The target, a metal-sulfur cluster assembly factor from Niveibacterium, presents a site of mixed chemistry. Proline, leucine and valine side chains lie among acidic residues on its loops and an adjoining helix. A binder has to cover nonpolar surface here without stranding the nearby carboxylates away from water or a polar partner.

Target sequence: MTSPTPPDSAAILDALSEVADPELGVGIVPLGLIYEARAEGATLHITLTLTSPTCPLGDVLIADVEDALTAHFPDYMSEVTLTFDPPWTPERMSPAARAAMS

The starting design is a helical minibinder of 87 residues: SARAAYERYLRELEELKKEIAGMSREEQIRRRREFFLRQIDILKRMGIGDPAIIEFALEKLNDPEFLFNNPETLEKILKYLFKKGLQ

Computed backbone of the complex, before any changes:
């Protein structure tokens, strides 16, 4: 039996494509809210931001991300960190996300 | 108990979704608002809930477009709050 290959960043982002920003209802991947997604050992490290630092729903988003990671990668632990440094800017959005917000 | 409240929320949410699926837009909005207000009242009686998150939810309950187009946001907020009560 070979050891399972850890997910690369693309696989992690695919799993998170089902997660929407709770305030806006737009996917967190096209919004550019994920600053880092990687596997290290048996732990997935995710760094998130929000479009507004005054939004009270950071912990709601973290819980939703953790649920998605557990569903897709049940053999991995997750460490999900919320940061506002650097601040999010609209330049991080995909063209599709910009169209959805206008 | 906190566990019983969380499991009741999940069951009642699924029942609500089945009940309203064929209803008019206005009926779906009314039923969702009534359901979520009851859940917030339950959380308040249990002494559970971040005040800022509850205030956000209450503001959105007064927004019919949000209730129709983004019900998942309120569902996730309430799931988070009931689950927090288990800790």
């Amino acid at each position: 039996m070979t050891s399972p290959t850890p997910p690369d960043s693309a696989a992690i982002l695919d799993a998170l494509s089902e997660v929407a920003d709770p305030e806006l209802g737009v996917g967190i991947v096209p919004l550019g809210l994920i600053y880092e997604a990687r596997a290290e050992g048996a732990t997935l490290h995710i760094t998130l931001t929000l479009t507004s630092p005054t939004c009270p729903l950071g912990d709601v988003l973290i819980a939703d991300v953790e649920d998605a990671l557990t569903a897709h990668f049940p053999d991995y632990m997750s460490e999900v960190t919320l940061t506002f440094d650097p601040p999010w800017t609209p330049e991080r959005m995909s063209p599709a996300a910009r169209a959805a917000m206008s | 108990s906190a566990r019983a409240a969380y499991e009741r929320y999940l069951r009642e949410l699924e029942e609500l979704k089945k009940e309203i699926a064929g209803m008019s837009r206005e009926e779906q909005i009314r039923r969702r608002r009534e359901f979520f207000l009851r859940q917030i009242d339950i959380l308040k009686r249990m002494g559970i809930g971040d005040p800022a998150i509850i205030e956000f939810a209450l503001e959105k309950l007064n927004d019919p477009e949000f209730l129709f187009n983004n019900p998942e946001t309120l569902e996730k907020i309430l799931k988070y709050l009931f689950k927090k009560g288990l800790q």

All structures and binding effects described here are model predictions, not experimental findings. Each trial edits the template, meaning the best design so far, and is compared with it.

## Trial 1: K79N/Y80R

On the binder's helix 5, Lys79 forms a salt bridge with target Asp67, and Tyr80 lies against target Asp59, Val60 and Ala63. Replacing both is predicted to weaken binding greatly. The variant cannot be placed reliably, so its contacts are unknown. Losing a charge pair and an aromatic ring together is a plausible cause.

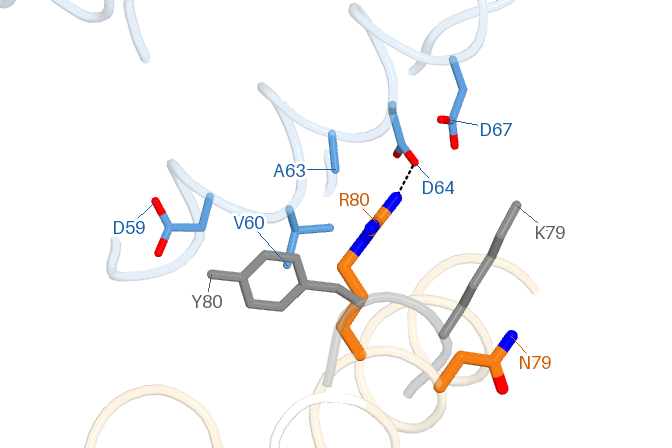
Y80R and K79N near target Asp59, Val60, Ala63, Asp64 and Asp67, with old side chains gray, new ones orange and target residues blue, as in all close-ups. Here and below, any dashes link polar atoms that lie close in one sampled model; the text counts only contacts that most of the models share.

## Trial 2: A2I/F56W

Binder Ala2, in helix 1, has no lasting target contact, while Phe56 in helix 3 rests on target Glu23, Pro56 and Leu57. The edits give a predicted gain and enter the template. Trp56 meets the same three residues, and Ile2 meets none. The larger indole may cover this patch more fully, although neither edit is tested alone.

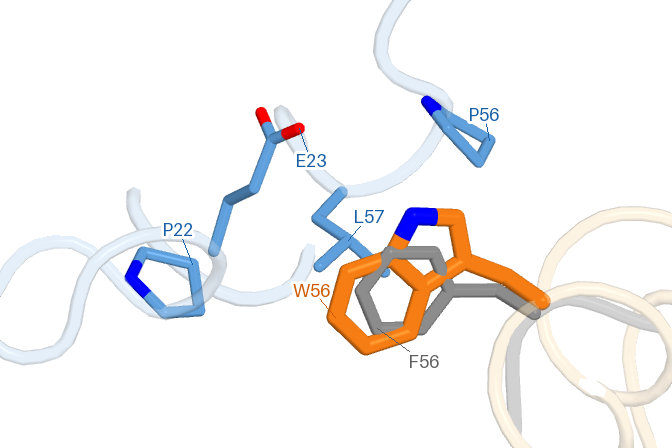
F56W beside target Pro22, Glu23, Pro56 and Leu57.

## Trial 3: F66R/K83E

Phe66, in the binder's helix 4, grazes target Glu23, and Lys83 in helix 5 pairs with target Asp67. Predicted binding is much weaker, and no dependable pose emerges. Glu83 could repel Asp67, and Arg66 could disturb nonpolar packing, but the two effects cannot be separated.

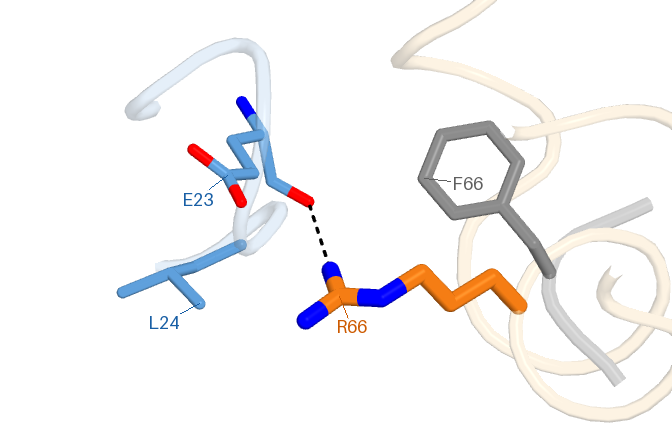
F66R beside target Glu23 and Leu24.

## Trial 4: I20V/E59R

Neither binder Ile20 in helix 1 nor Glu59 in helix 3 keeps contact with the target. The edits are predicted to be harmless but bring no gain, and the template stays. Both new residues also lie outside the interface, which may explain why added positive charge achieves little despite the acidic site.

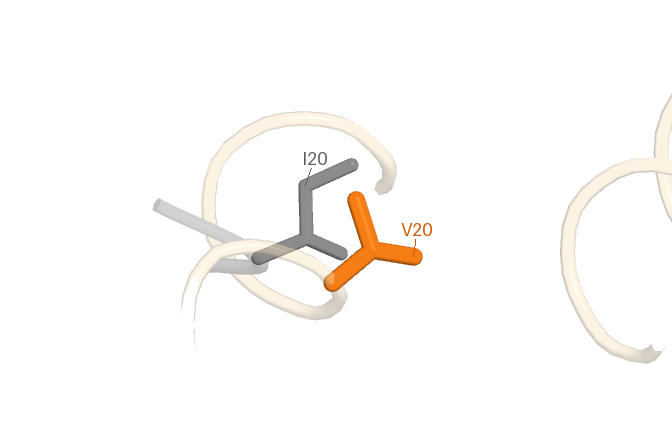
I20V, with no target residue close enough to be drawn.

## Trial 5: N70E

Binder Asn70 sits in the loop before helix 5, just reaching target Leu24 and Gly25. Glutamate here is predicted to weaken binding. The same faint contacts remain, so they do not explain the loss. A negative charge may be unwelcome beside a target loop that already carries Glu23.

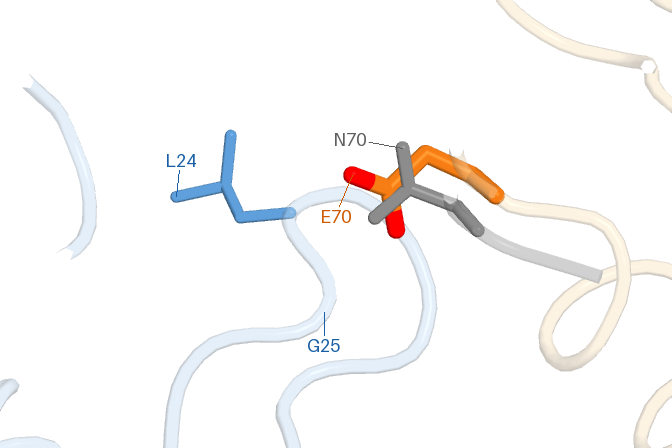
N70E beside target Leu24 and Gly25.

## Trial 6: T73V/I77A

In the binder's helix 5, Thr73 lies against target Pro22 and hydrogen-bonds to its backbone, while Ile77 contacts target Leu57 and Val60. The variant is predicted to bind more weakly. Val73 still meets Pro22 but has no hydroxyl for the bond, and Ala77 only brushes Val60. Binder Trp56 also loses target Glu23, while binder Asn70 gains a hydrogen bond to the backbone of target Gly25. That new bond apparently cannot offset the combined losses.

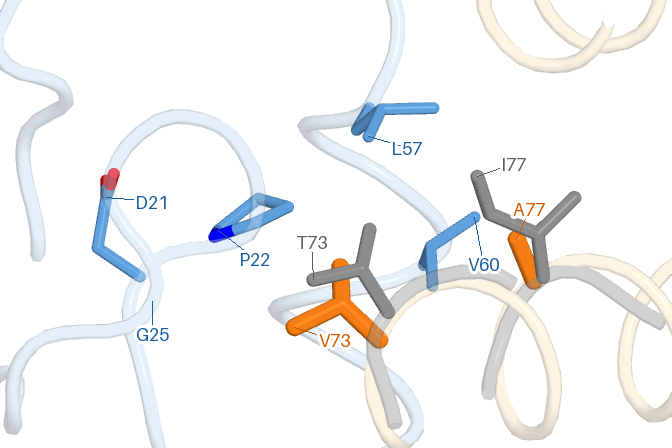
T73V and I77A with target Asp21, Pro22, Gly25, Leu57 and Val60.

## Trial 7: Q39N/E72Q

Binder Gln39 in helix 2 and Glu72 in helix 5 have no persistent target partners. Predicted binding is essentially unchanged, and the edits are not kept. Neither replacement engages the target, consistent with conservative changes outside the contact surface.

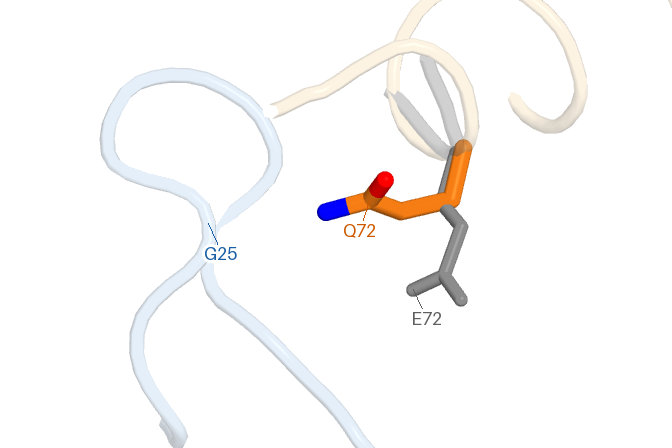
E72Q near target Gly25.

## Trial 8: K79M/Y80K

These edits replace binder Lys79, paired with target Asp67, and Tyr80, which covers target Asp59, Val60 and Ala63. The result is a large predicted loss. Met79 finds no stable partner, while Lys80 contacts Val60 and forms a salt bridge with target Asp64.

Elsewhere, binder Lys60 gains a salt bridge and Thr73 a packing contact, both with target Glu23. However, Thr73 loses its hydrogen bond to target Pro22, and binder Lys83 its bridge to Asp67. The new charge pairs seem a poor substitute for the original arrangement.

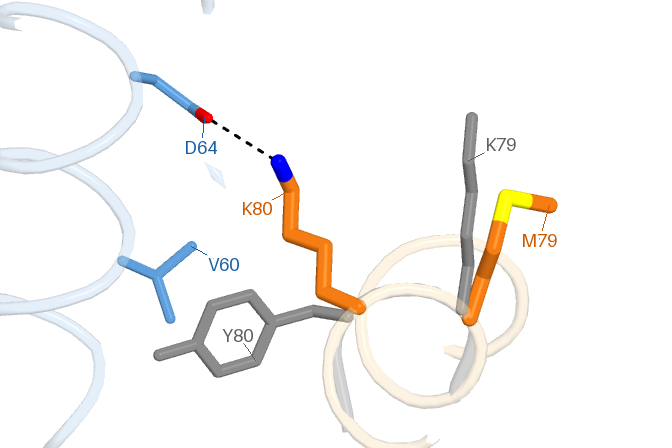
Y80K and K79M near target Val60 and Asp64, with the old binder laid onto the new pose.

## Trial 9: N70L

The binder's loop residue Asn70 makes only glancing contact with target Leu24 and Gly25. Leucine is predicted to strengthen binding and joins the template. It lightly touches both residues, as well as target Glu23. Taken with N70E, this suggests that the position prefers nonpolar surface to a negative charge, though such light contacts explain the gain only in part.

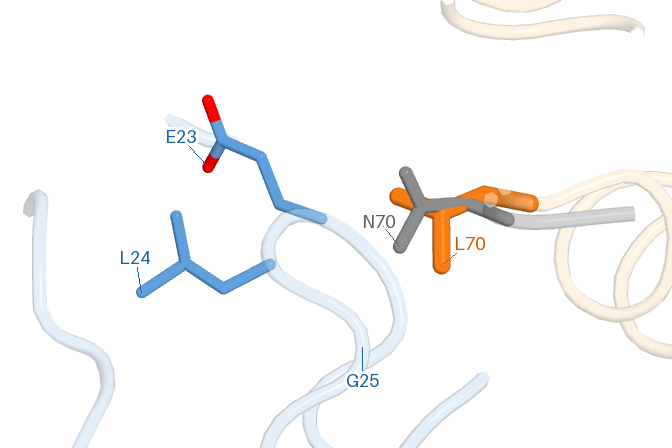
N70L beside target Glu23, Leu24 and Gly25.

## Trial 10: A52F/F66Q

Binder Ala52, in helix 3, skims target Pro56, and Phe66 skims target Glu23. Together the edits are predicted to be very harmful. Phe52 makes no closer contact despite its size, and Gln66 has no regular partner. Binder Lys76 gains a hydrogen bond to the backbone of target Ala20, but binder Ile77 loses target Val60. Either edit could be unsettling the fit of helix 5.

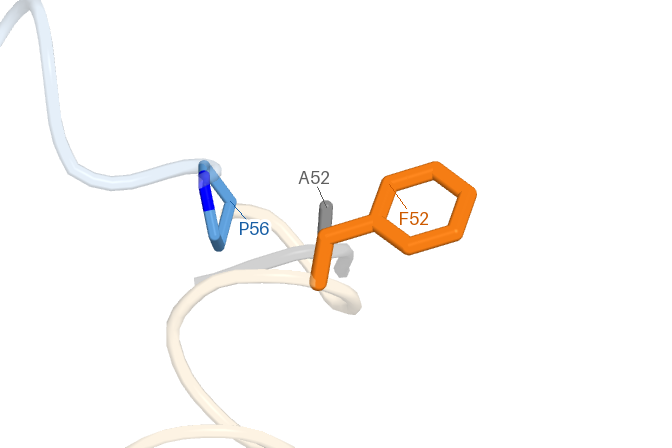
A52F beside target Pro56.

## Trial 11: I29V/F35L

Ile29 and Phe35 lie in the binder's helix 2, without sustained target contact. The variant is predicted to bind more tightly and becomes the template. Neither smaller side chain engages the target, so contacts at these positions do not explain the gain. An effect on the binder's internal packing is possible.

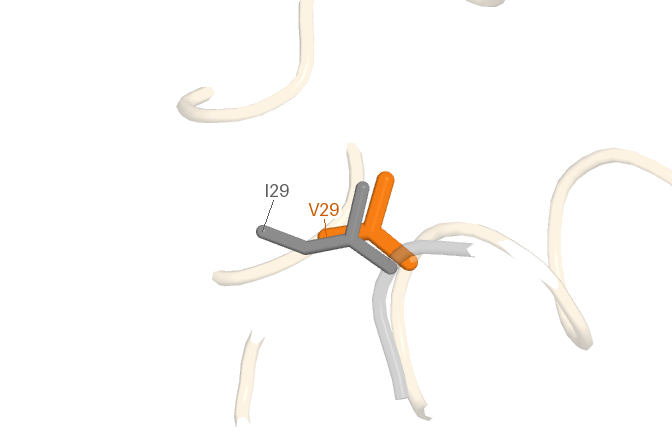
I29V, with no target residue within drawing range.

## Trial 12: W56R/L70I

In the current template, binder Trp56 covers target Glu23, Pro56 and Leu57, and Leu70 now rests against target Gly25. Predicted binding is far weaker with these edits, and the pose is uncertain. Arginine could in principle pair with Glu23 but would probably cover the nonpolar residues poorly. The branching of Ile70 close to the backbone may also matter.

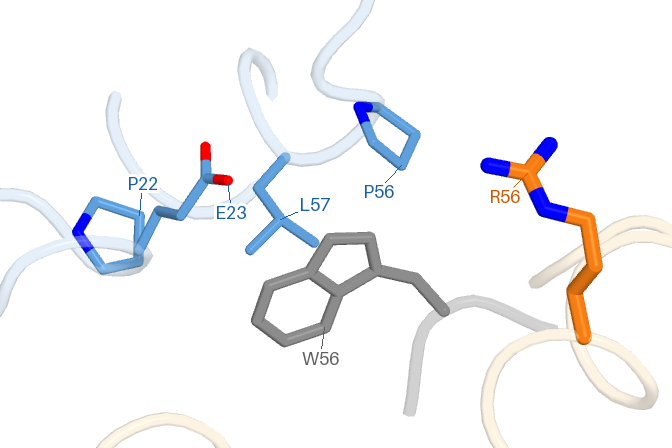
W56R near target Pro22, Glu23, Pro56 and Leu57, with the variant laid onto the earlier design's pose.

## Trial 13: W56V

This edit changes only binder Trp56, which spans target Glu23, Pro56 and Leu57. It produces a large predicted loss. Val56 retains Pro56 and Leu57 but no longer reaches Glu23. Nonpolar character alone therefore seems insufficient, and a broad ring is probably needed to span the two target loops.

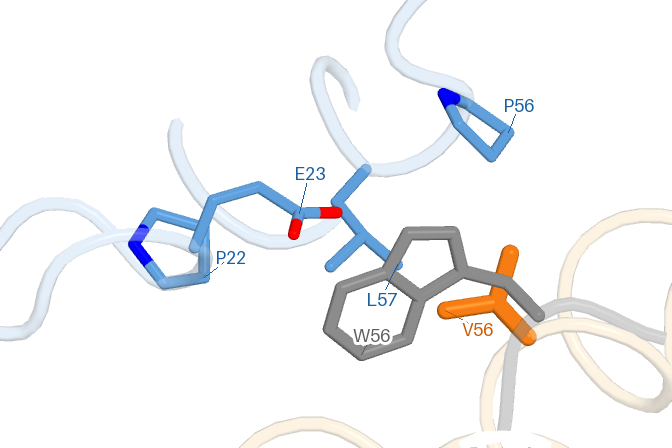
W56V beside target Pro22, Glu23, Pro56 and Leu57.

## Trial 14: I77F

Binder Ile77 sits against target Leu57 and Val60. Phenylalanine is predicted to weaken binding severely, and the model does not settle on a trustworthy pose. The ring may be too bulky for this space. Since alanine loses packing here in trial 6, a medium-sized aliphatic residue appears to fit best.

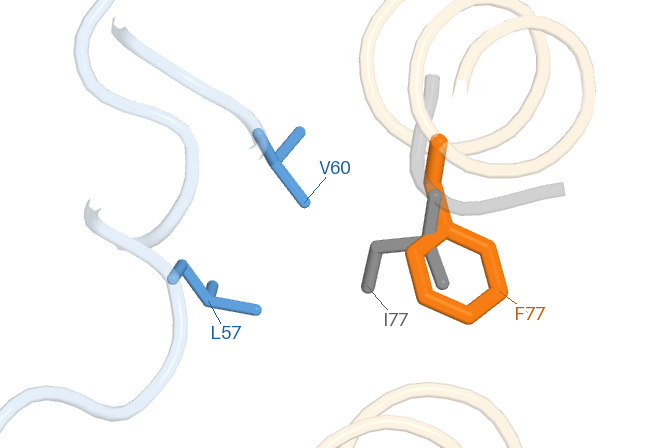
I77F beside target Leu57 and Val60.

## Trial 15: F66E/K83A

In this template, binder Phe66 lightly touches target Pro22 and Glu23, and Lys83 only brushes target Asp67. The variant is predicted to bind much more weakly. Neither new residue holds a target contact, and binder Leu70 loses its packing against target Gly25. Glu66 may repel Glu23 or leave the binder's nearby loop unsupported, and removing the lysine's charge could add to the loss.

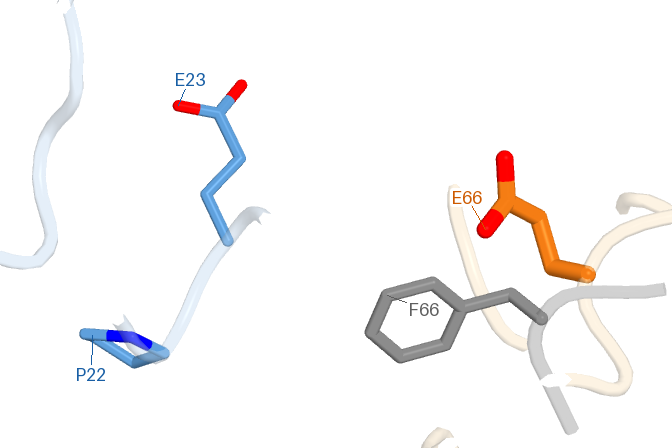
F66E beside target Pro22 and Glu23.

## Trial 16: F66L

Binder Phe66, at the margin of target Pro22 and Glu23, is now replaced alone. The edit is predicted to be harmful. Leu66 makes no lasting target contact, and the salt bridge that returns between binder Lys83 and target Asp67 does not compensate. Every variant lacking Phe66 fares worse, suggesting that the ring matters beyond its faint contacts, perhaps by supporting the binder's fold.

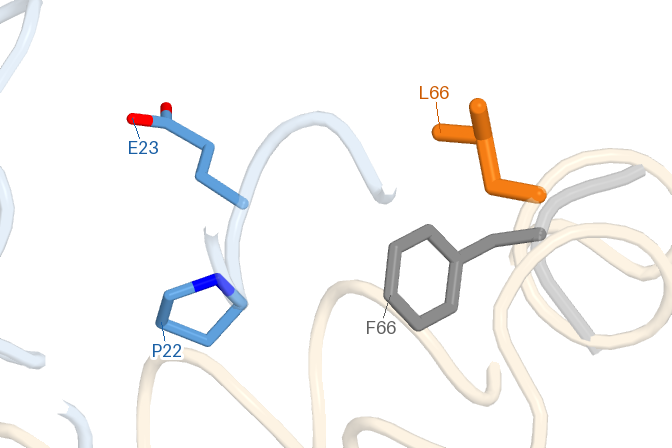
F66L beside target Pro22 and Glu23.

## The resulting design

The best design is the template from trial 11, carrying A2I/I29V/F35L/F56W/N70L. It is predicted to bind far more tightly than the starting design, and its interface is modelled with confidence.

Final sequence: SIRAAYERYLRELEELKKEIAGMSREEQVRRRRELFLRQIDILKRMGIGDPAIIEWALEKLNDPEFLFNLPETLEKILKYLFKKGLQ

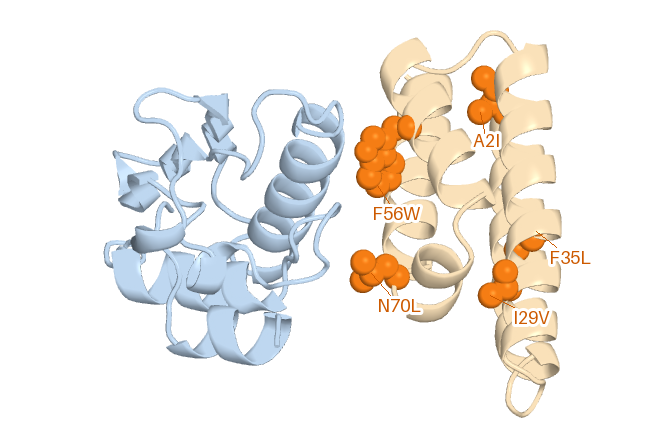
The whole final complex, with the target pale blue, the binder pale orange and side chains that differ from the start as orange spheres.

## What the target wants

The predictions favor close nonpolar packing on the target's Pro56, Leu57 and Val60. Binder position 56 calls for a large aromatic side chain that also reaches target Glu23, supported by Ile53 against target Leu57 and a medium-sized aliphatic residue, Ile77, against target Leu57 and Val60. Along the target's Pro22 to Gly25 loop, they favor leucine at binder position 70, phenylalanine at 66, and Thr73 with its hydrogen bond to the target backbone.

On the target's acidic helix, the favored arrangement places binder Tyr80 over Asp59 and Val60, with binder Lys76 and Lys79 paired to Asp64 and Asp67. Evidence for Thr73, Lys79 and Tyr80 comes from combined edits, while Ile53 and Lys76 are never varied.

The predictions argue against a small residue at binder position 56, a bulky ring at 77, a negative charge at 70, and replacing Phe66. They also disfavor giving up Lys79 and Tyr80 together, even when new salt bridges form.